How does a small helical protein hold on to a surface where greasy and charged side chains lie side by side? It has to cover the first kind without stranding the second away from water. That was the problem posed by this site on a bacterial L-rhamnose mutarotase.

The target sequence: MNRRFGQIIRLKPEGADAYIRYHSAVWKDVLDTIKQCHITNYSIYHKDNILFAYFEYAGNDFEGDMDKMAADPETQKWWAVVKPLMEPIETRNANEFWADMEEIFHLD

The starting binder, a 71-residue miniprotein: SLQEELVPIFFGTMKEKAEEYKDEDPEIYEMMMEKIDALEEAMEDGDYDEGMEIIIDFNIKFVPEYEDSFN

All the structures and outcomes I describe came from prediction, and real binding may differ. The starting binder could not be placed confidently on the target. Each mutant was built on, and compared with, the best design so far, which I'll call the working design. Substitutions always refer to the binder.

## Mutant 1: both ends of the chain

As far as predicted binding went, E5->F + F10->Y + I56->L + F70->E was detrimental. These substitutions spanned helix 1, helix 3 and the tail. With no reliable pose before or after, there were no contacts to explain the decline.

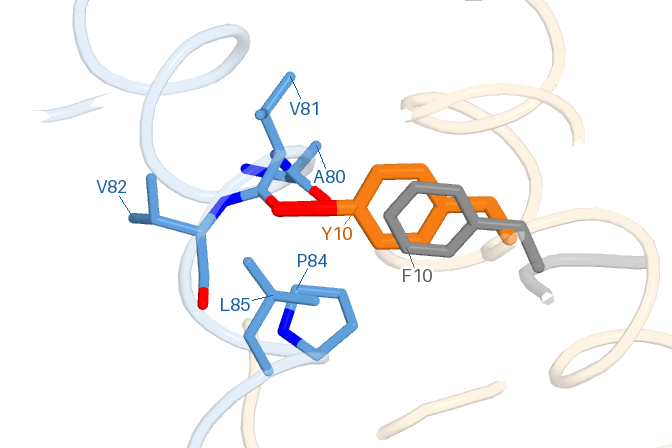
F10->Y near target A80, V81, P84 and L85, with the old side chain gray, the new one orange and target residues blue. Each close-up shows one of several predicted models, with close polar atoms joined by dashes; the discussion ignores those that don't recur across predictions.

## Mutant 2: aliphatic exchanges

I'd call L2->V + I60->L neutral for predicted binding. A pose did emerge, with V2 in helix 1 against the target's A18, R21 and Y22, and L60 in helix 3 against its Q76, K77 and A80. That brought no advantage, so the starting design stayed.

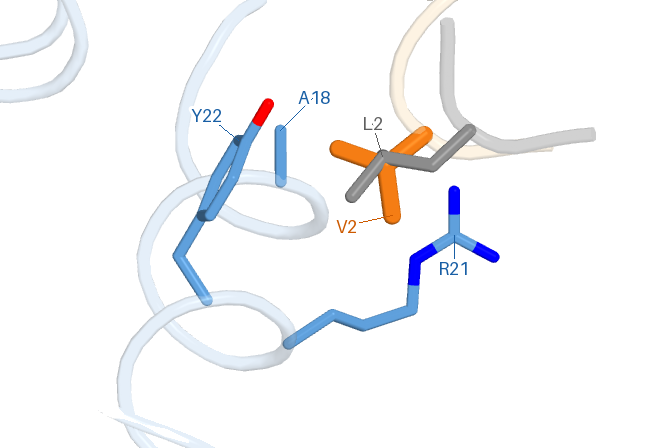
L2->V with target A18, R21 and Y22.

## Mutant 3: histidine and proline

Between the working design and F10->H + D68->P, the better predicted binder was the mutant. It took a defined pose, with H10 hydrogen bonding to the target's Y22 and touching its V81, while P68 in the tail lay against target A70, Q76 and W79. Histidine can both pack and hydrogen bond, and proline stiffens a loop; either might have helped. Both were carried forward.

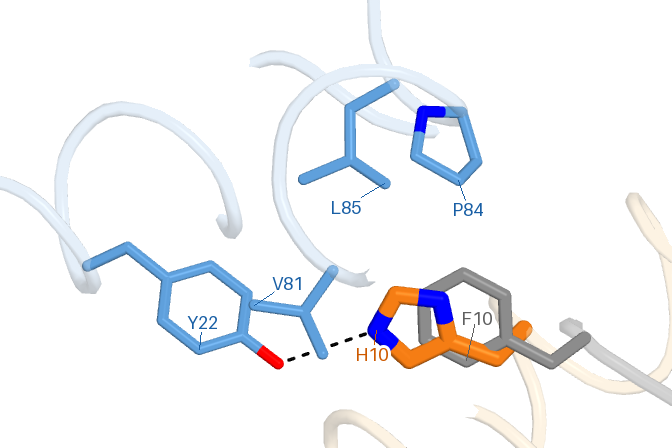
F10->H with target Y22, V81, P84 and L85.

## Mutant 4: position 13

There was reason to expect that T13->Y made binding neither stronger nor weaker. Threonine in helix 1 had only grazed the target's K12 and P84. Tyrosine covered both, reached target L85 and hydrogen bonded to target E14. But binder L6 left target A18 and the tail's hydrogen bonds rearranged, perhaps offsetting the gain. It was set aside.

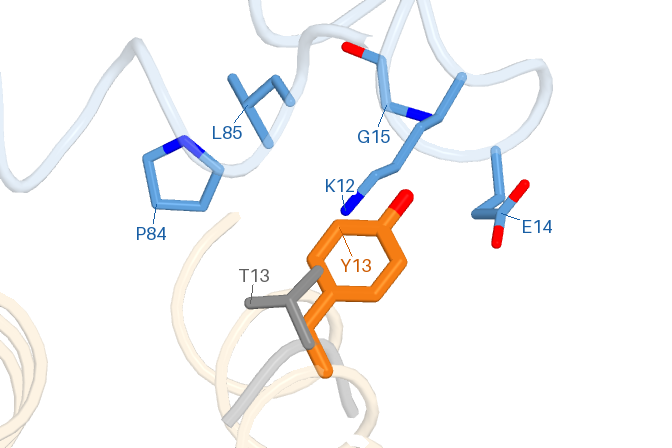
T13->Y with target K12, E14, P84 and L85.

## Mutant 5: positions 13 and 64

For predicted binding, T13->Y + P64->L was beneficial. Y13 made the same contacts as in mutant 4, and the pose shifted. P64 in helix 3 had lacked a steady partner, whereas leucine settled against the target's W79, A80 and K83. Since tyrosine alone was neutral, leucine apparently made the difference, at least in its company, perhaps by adding nonpolar surface and easing the helix. Both joined the working design.

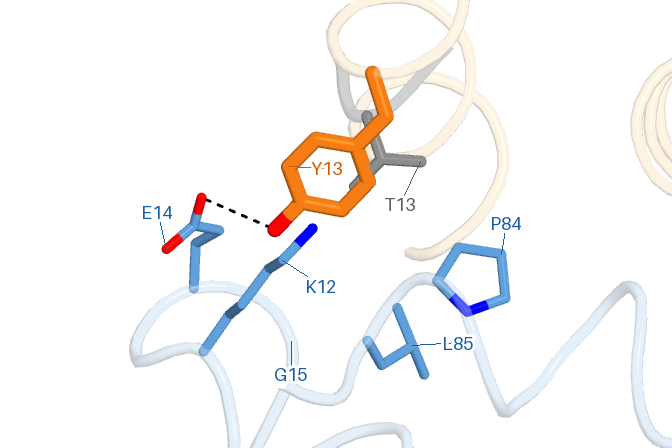
T13->Y beside target K12, E14, G15, P84 and L85.

## Mutant 6: glutamines in the helices

I'd call Y13->Q + I60->V + L64->Q + S69->R a heavy loser for predicted binding. Q13 held only the target's P84, V60 fell short of target Q76 and K77, and Q64 gave up leucine's whole patch. R69 merely brushed the target, and the pose moved. Thinner packing on both helices was a plausible cause.

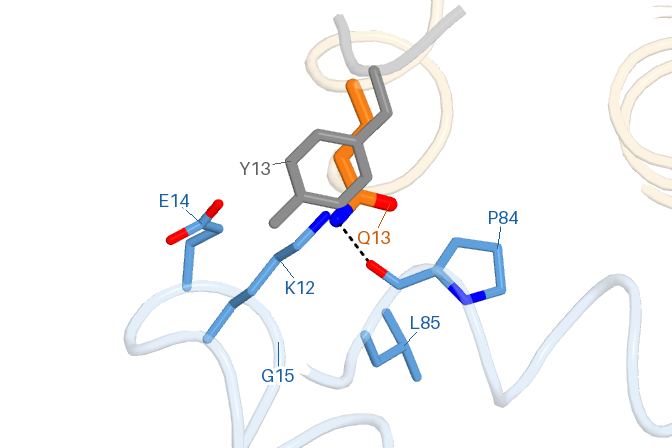
Y13->Q with target K12, E14, P84 and L85.

## Mutant 7: the start of helix 1, and position 60

Of the working design and L2->V + E5->R + L6->F + I60->V, the working design was predicted to bind far better. The mutant had no dependable pose. Binder E5 had formed a salt bridge with target R21, so arginine there could have brought repulsion, and phenylalanine may have crowded the target's Y22 and L85. Neither idea was tested alone.

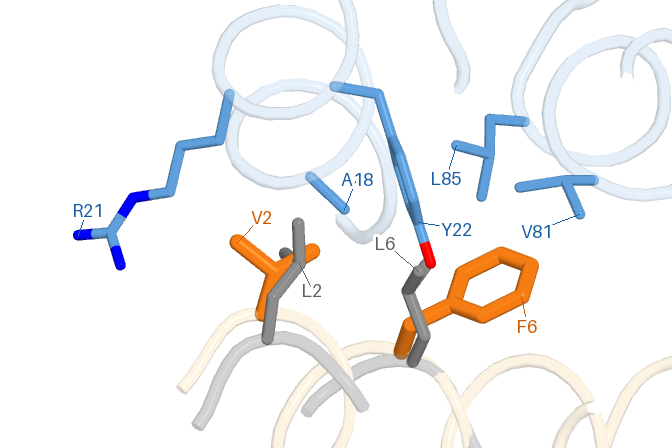
L6->F and L2->V with target A18, R21, Y22 and L85.

## Mutant 8: position 13 and the tail

Y13->L + P68->N + N71->F was expected to leave binding about where it was. L13 touched only the target's E14, without tyrosine's hydrogen bond, and N68 did little. In a shifted pose, F71 found target I34, Y42 and W78. Gains at the tail may have balanced losses along helix 1, and nothing was kept.

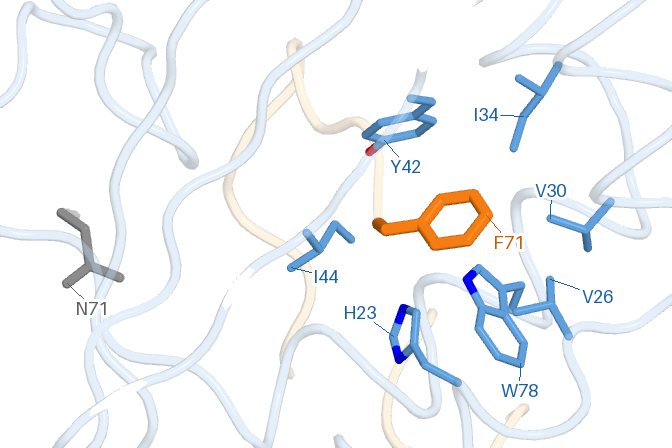
N71->F with target I34, Y42 and W78, the old binder laid onto the new pose.

## Mutant 9: two aromatic rings

As far as modelled binding went, L2->F + I60->Y was severely detrimental. Binder L2 had rested on the target's A18, R21 and Y22, and binder I60 on its Q76 and K77. With rings at both positions, the binder could no longer be placed reliably. Excess bulk at one or both was my guess.

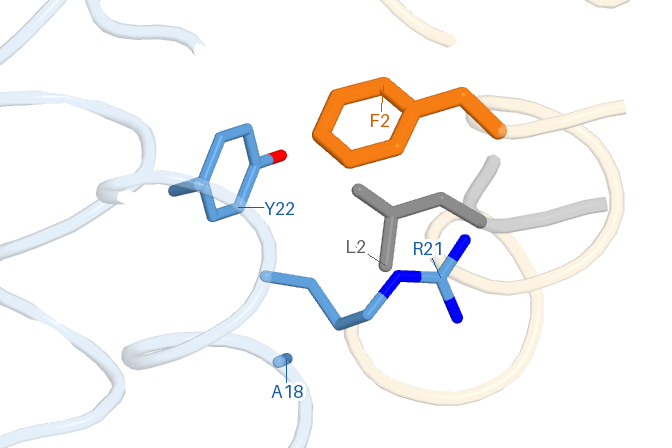
L2->F with target A18, R21 and Y22.

## Mutant 10: the tip of the tail

I'd call F70->G + N71->R a draw in predicted binding. The old residues had offered little contact. G70 made a backbone hydrogen bond to target K83, while R71 hydrogen bonded to target Q7 and Y42 and lay against the aromatic Y42, F55 and W79. These contacts did not explain the unchanged outcome, and the pair was set aside.

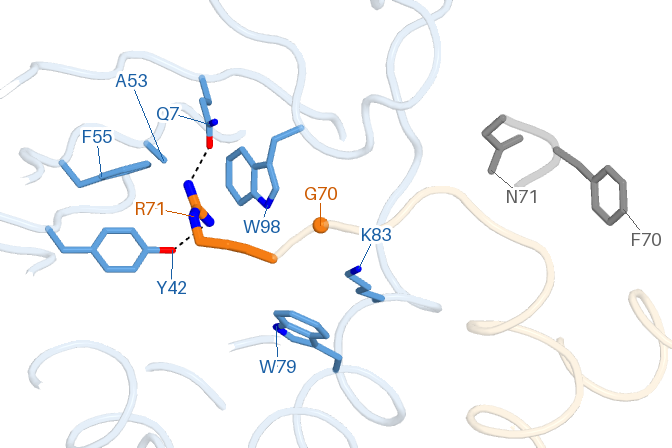
N71->R and F70->G with target Q7, Y42, F55, W79 and K83, the old binder laid onto the new pose.

## Mutant 11: position 52

Between the working design and M52->V, the prediction favored the working design. Methionine reached from helix 3 to the target's V81, and valine made no steady contact. Binder L6 picked up V81, but apparently could not make up for the longer, more flexible side chain.

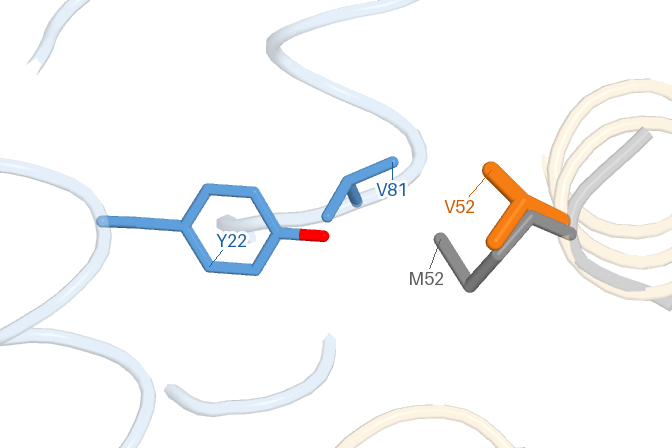
M52->V with target Y22 and V81.

## Mutant 12: glutamate to leucine

There was reason to expect no real change in binding from E50->L + E67->L. Position 50 in helix 3 had no steady target contact either way. In the tail, L67 gained the target's K83 and F97, a reasonable setting for leucine, but the working design stood.

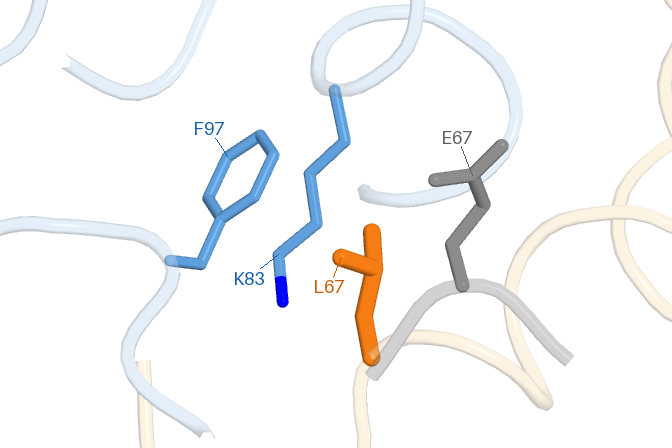
E67->L with target K83 and F97, the old binder laid onto the new pose.

## Mutant 13: an isomer at position 6

For predicted binding, L6->I was beneficial. Leucine had touched the target's Y22 and L85; isoleucine kept both and added target A18 as the pose shifted. The two are the same size, so I inferred that branching nearer the backbone fitted this nonpolar patch better. I6 was carried forward.

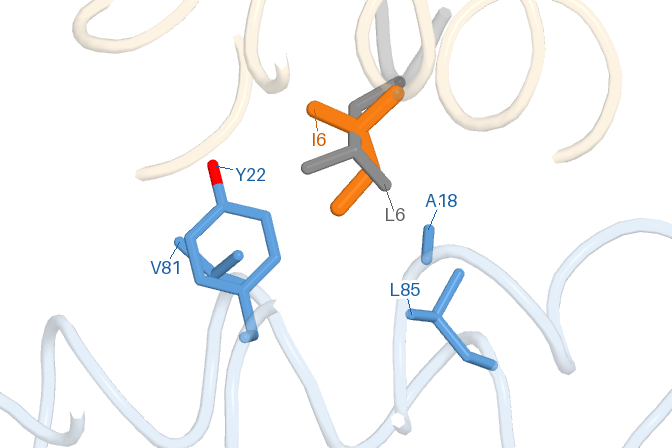
L6->I with target A18, Y22, V81 and L85.

## Mutant 14: position 10 and the C-terminal stretch

I'd call H10->L + I60->P + Y66->I + P68->L a big loser for predicted binding. No trustworthy pose remained. Leucine could not reproduce H10's hydrogen bond to the backbone of target V81, isoleucine lacked Y66's hydroxyl for target D67, and proline at 60 may have distorted helix 3. The blame could not be divided.

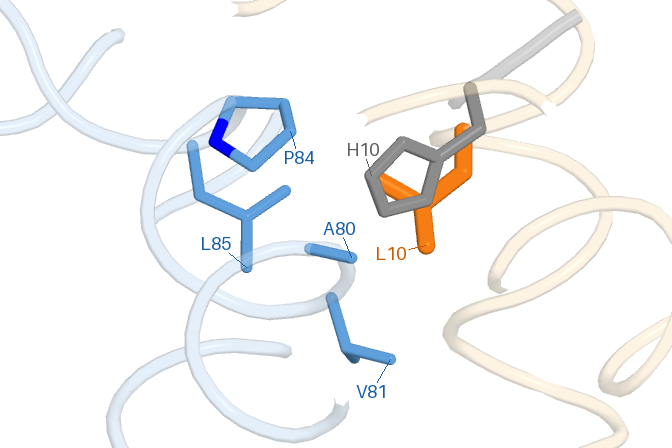
H10->L with target A80, V81, P84 and L85.

## Mutant 15: helix 2 and the tail

Of the working design and E34->P + E67->L + F70->G + N71->R, the better predicted binder was the mutant. P34 in helix 2 made no steady target contact. The tail gave up F70's packing around target Y42, F55 and W79, but R71 moved into that area, hydrogen bonding to target Q7 and Y42. L67 met the target's K83 and F97, G70 bonded to K83 through its backbone, and binder P68 settled on target N95, E96 and F97.

These tail substitutions had appeared in neutral mutants earlier, so their combination, the I6 background or P34 may have mattered. All four were kept.

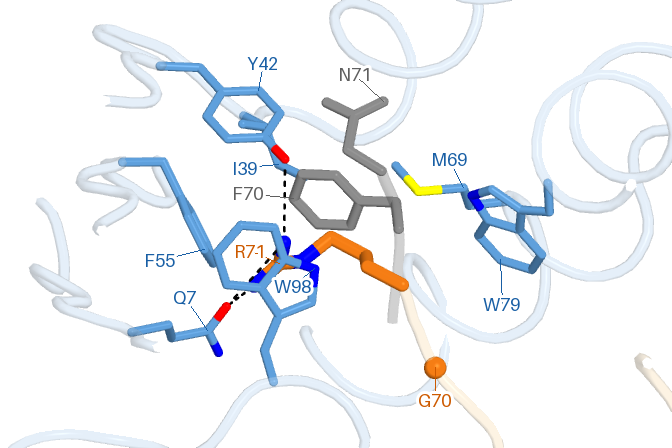
N71->R and F70->G with target Q7, Y42, F55, M69 and W79, the old binder laid onto the new pose.

## Mutant 16: positions 6 and 55

There was reason to expect that I6->L + I55->V weakened binding. L6 traded the target's A18 for its L85, while position 55 in helix 3 had no steady target contact either way. Binder L2, I9 and M52 each lost a contact too, suggesting a looser fit. The working design stayed.

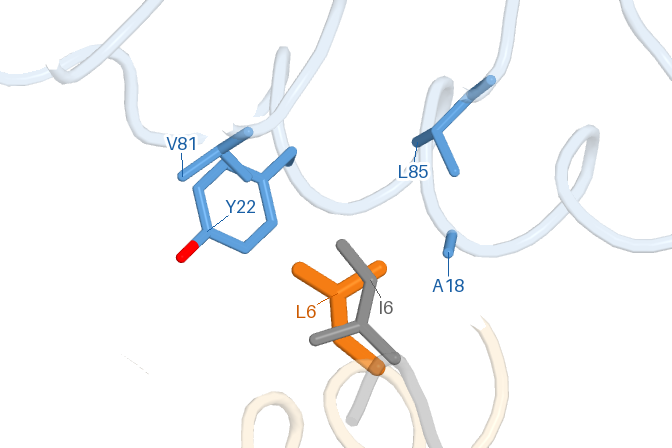
I6->L with target A18, Y22, V81 and L85.

## Mutant 17: two acids and a valine

As far as predicted binding went, L2->D + I60->E + R71->V was strongly detrimental. D2 gained a salt bridge to target R21 but abandoned target A18 and Y22. E60 only skimmed the target's Q76 and K77. V71 moved toward target H23 and I34, losing the bond to target Q7, and the tail's packing loosened. Complementary charge seemed unable to cover these losses.

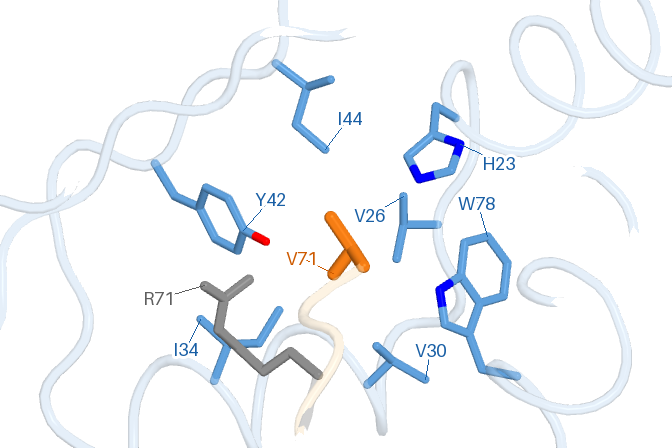
R71->V with target H23, I34 and Y42, the old binder laid onto the new pose.

## Mutant 18: position 6 alone

I'd call I6->L a loser for predicted binding. Again leucine held the target's Y22 and L85 but missed its A18. This showed that the reversal was costly even without I55->V, and supported the shape argument from mutant 13. Isoleucine stayed.

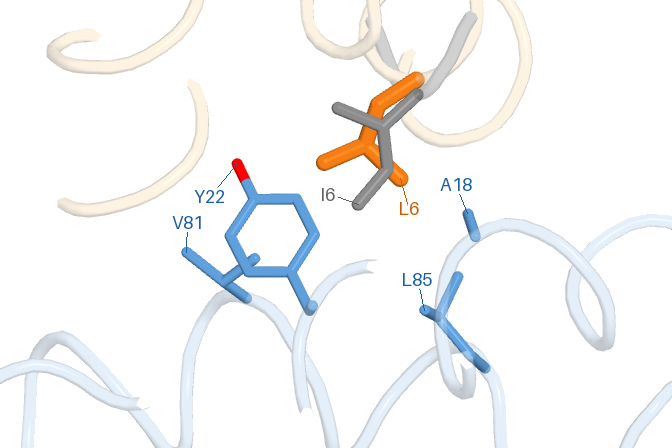
I6->L beside target A18, Y22, V81 and L85.

## Mutant 19: positions 7, 48 and 66

Between the working design and V7->S + Y48->F + Y66->E, the prediction favored the mutant. None of these positions, one in helix 1 and two in helix 3, touched the target steadily before or after, and binder L2, I9 and Y13 each shed a contact. The interface therefore did not explain the gain. All three were kept.

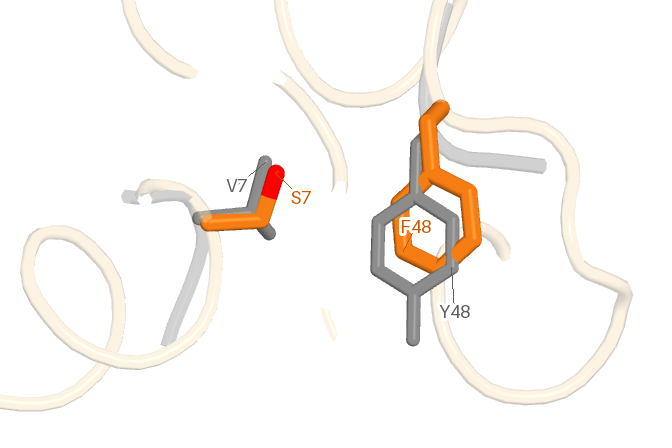
V7->S and Y48->F, with no target residue close enough to be drawn.

## What the target asked for

Mutant 19 was the best design overall, with a confidently modelled interface and predicted binding far better than at the start.

Its sequence: SLQEEISPIHFGYMKEKAEEYKDEDPEIYEMMMPKIDALEEAMEDGDFDEGMEIIIDFNIKFVLEELPSGR

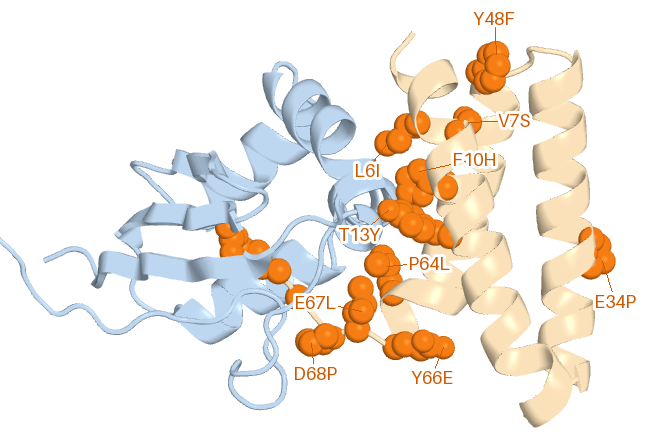
The final complex, with the target pale blue, the binder pale orange and side chains that differ from the start as orange spheres.

On helix 1, the predictions favored aliphatic side chains at 2 and 6 against the target's A18, R21 and Y22, with isoleucine preferred to leucine at 6. Around them, binder E5 paired with target R21, I9 covered target G15, and H10 bonded to the backbone of target V81. Y13 spanned the target's K12, E14 and P84, though it was neutral alone.

On helix 3, they favored nonpolar side chains with enough reach: M52, I56, I60 and L64 lined the target's stretch from Q76 to K83, with binder N59 bonding to the backbone of target A80. In the tail, the favored combination put L67 and P68 on target F97, glycine at 70, and an arginine at 71 that bonded to target Q7 and Y42 while lying against aromatic rings.

The clearest things to avoid were valine at 52 and a return to leucine at 6. With less certainty, since they came in groups, the predictions also disfavored rings or acids at 2 and 60, valine or proline at 60, reversed charge at 5, phenylalanine at 6, leucine at 10, and glutamine at 13 and 64.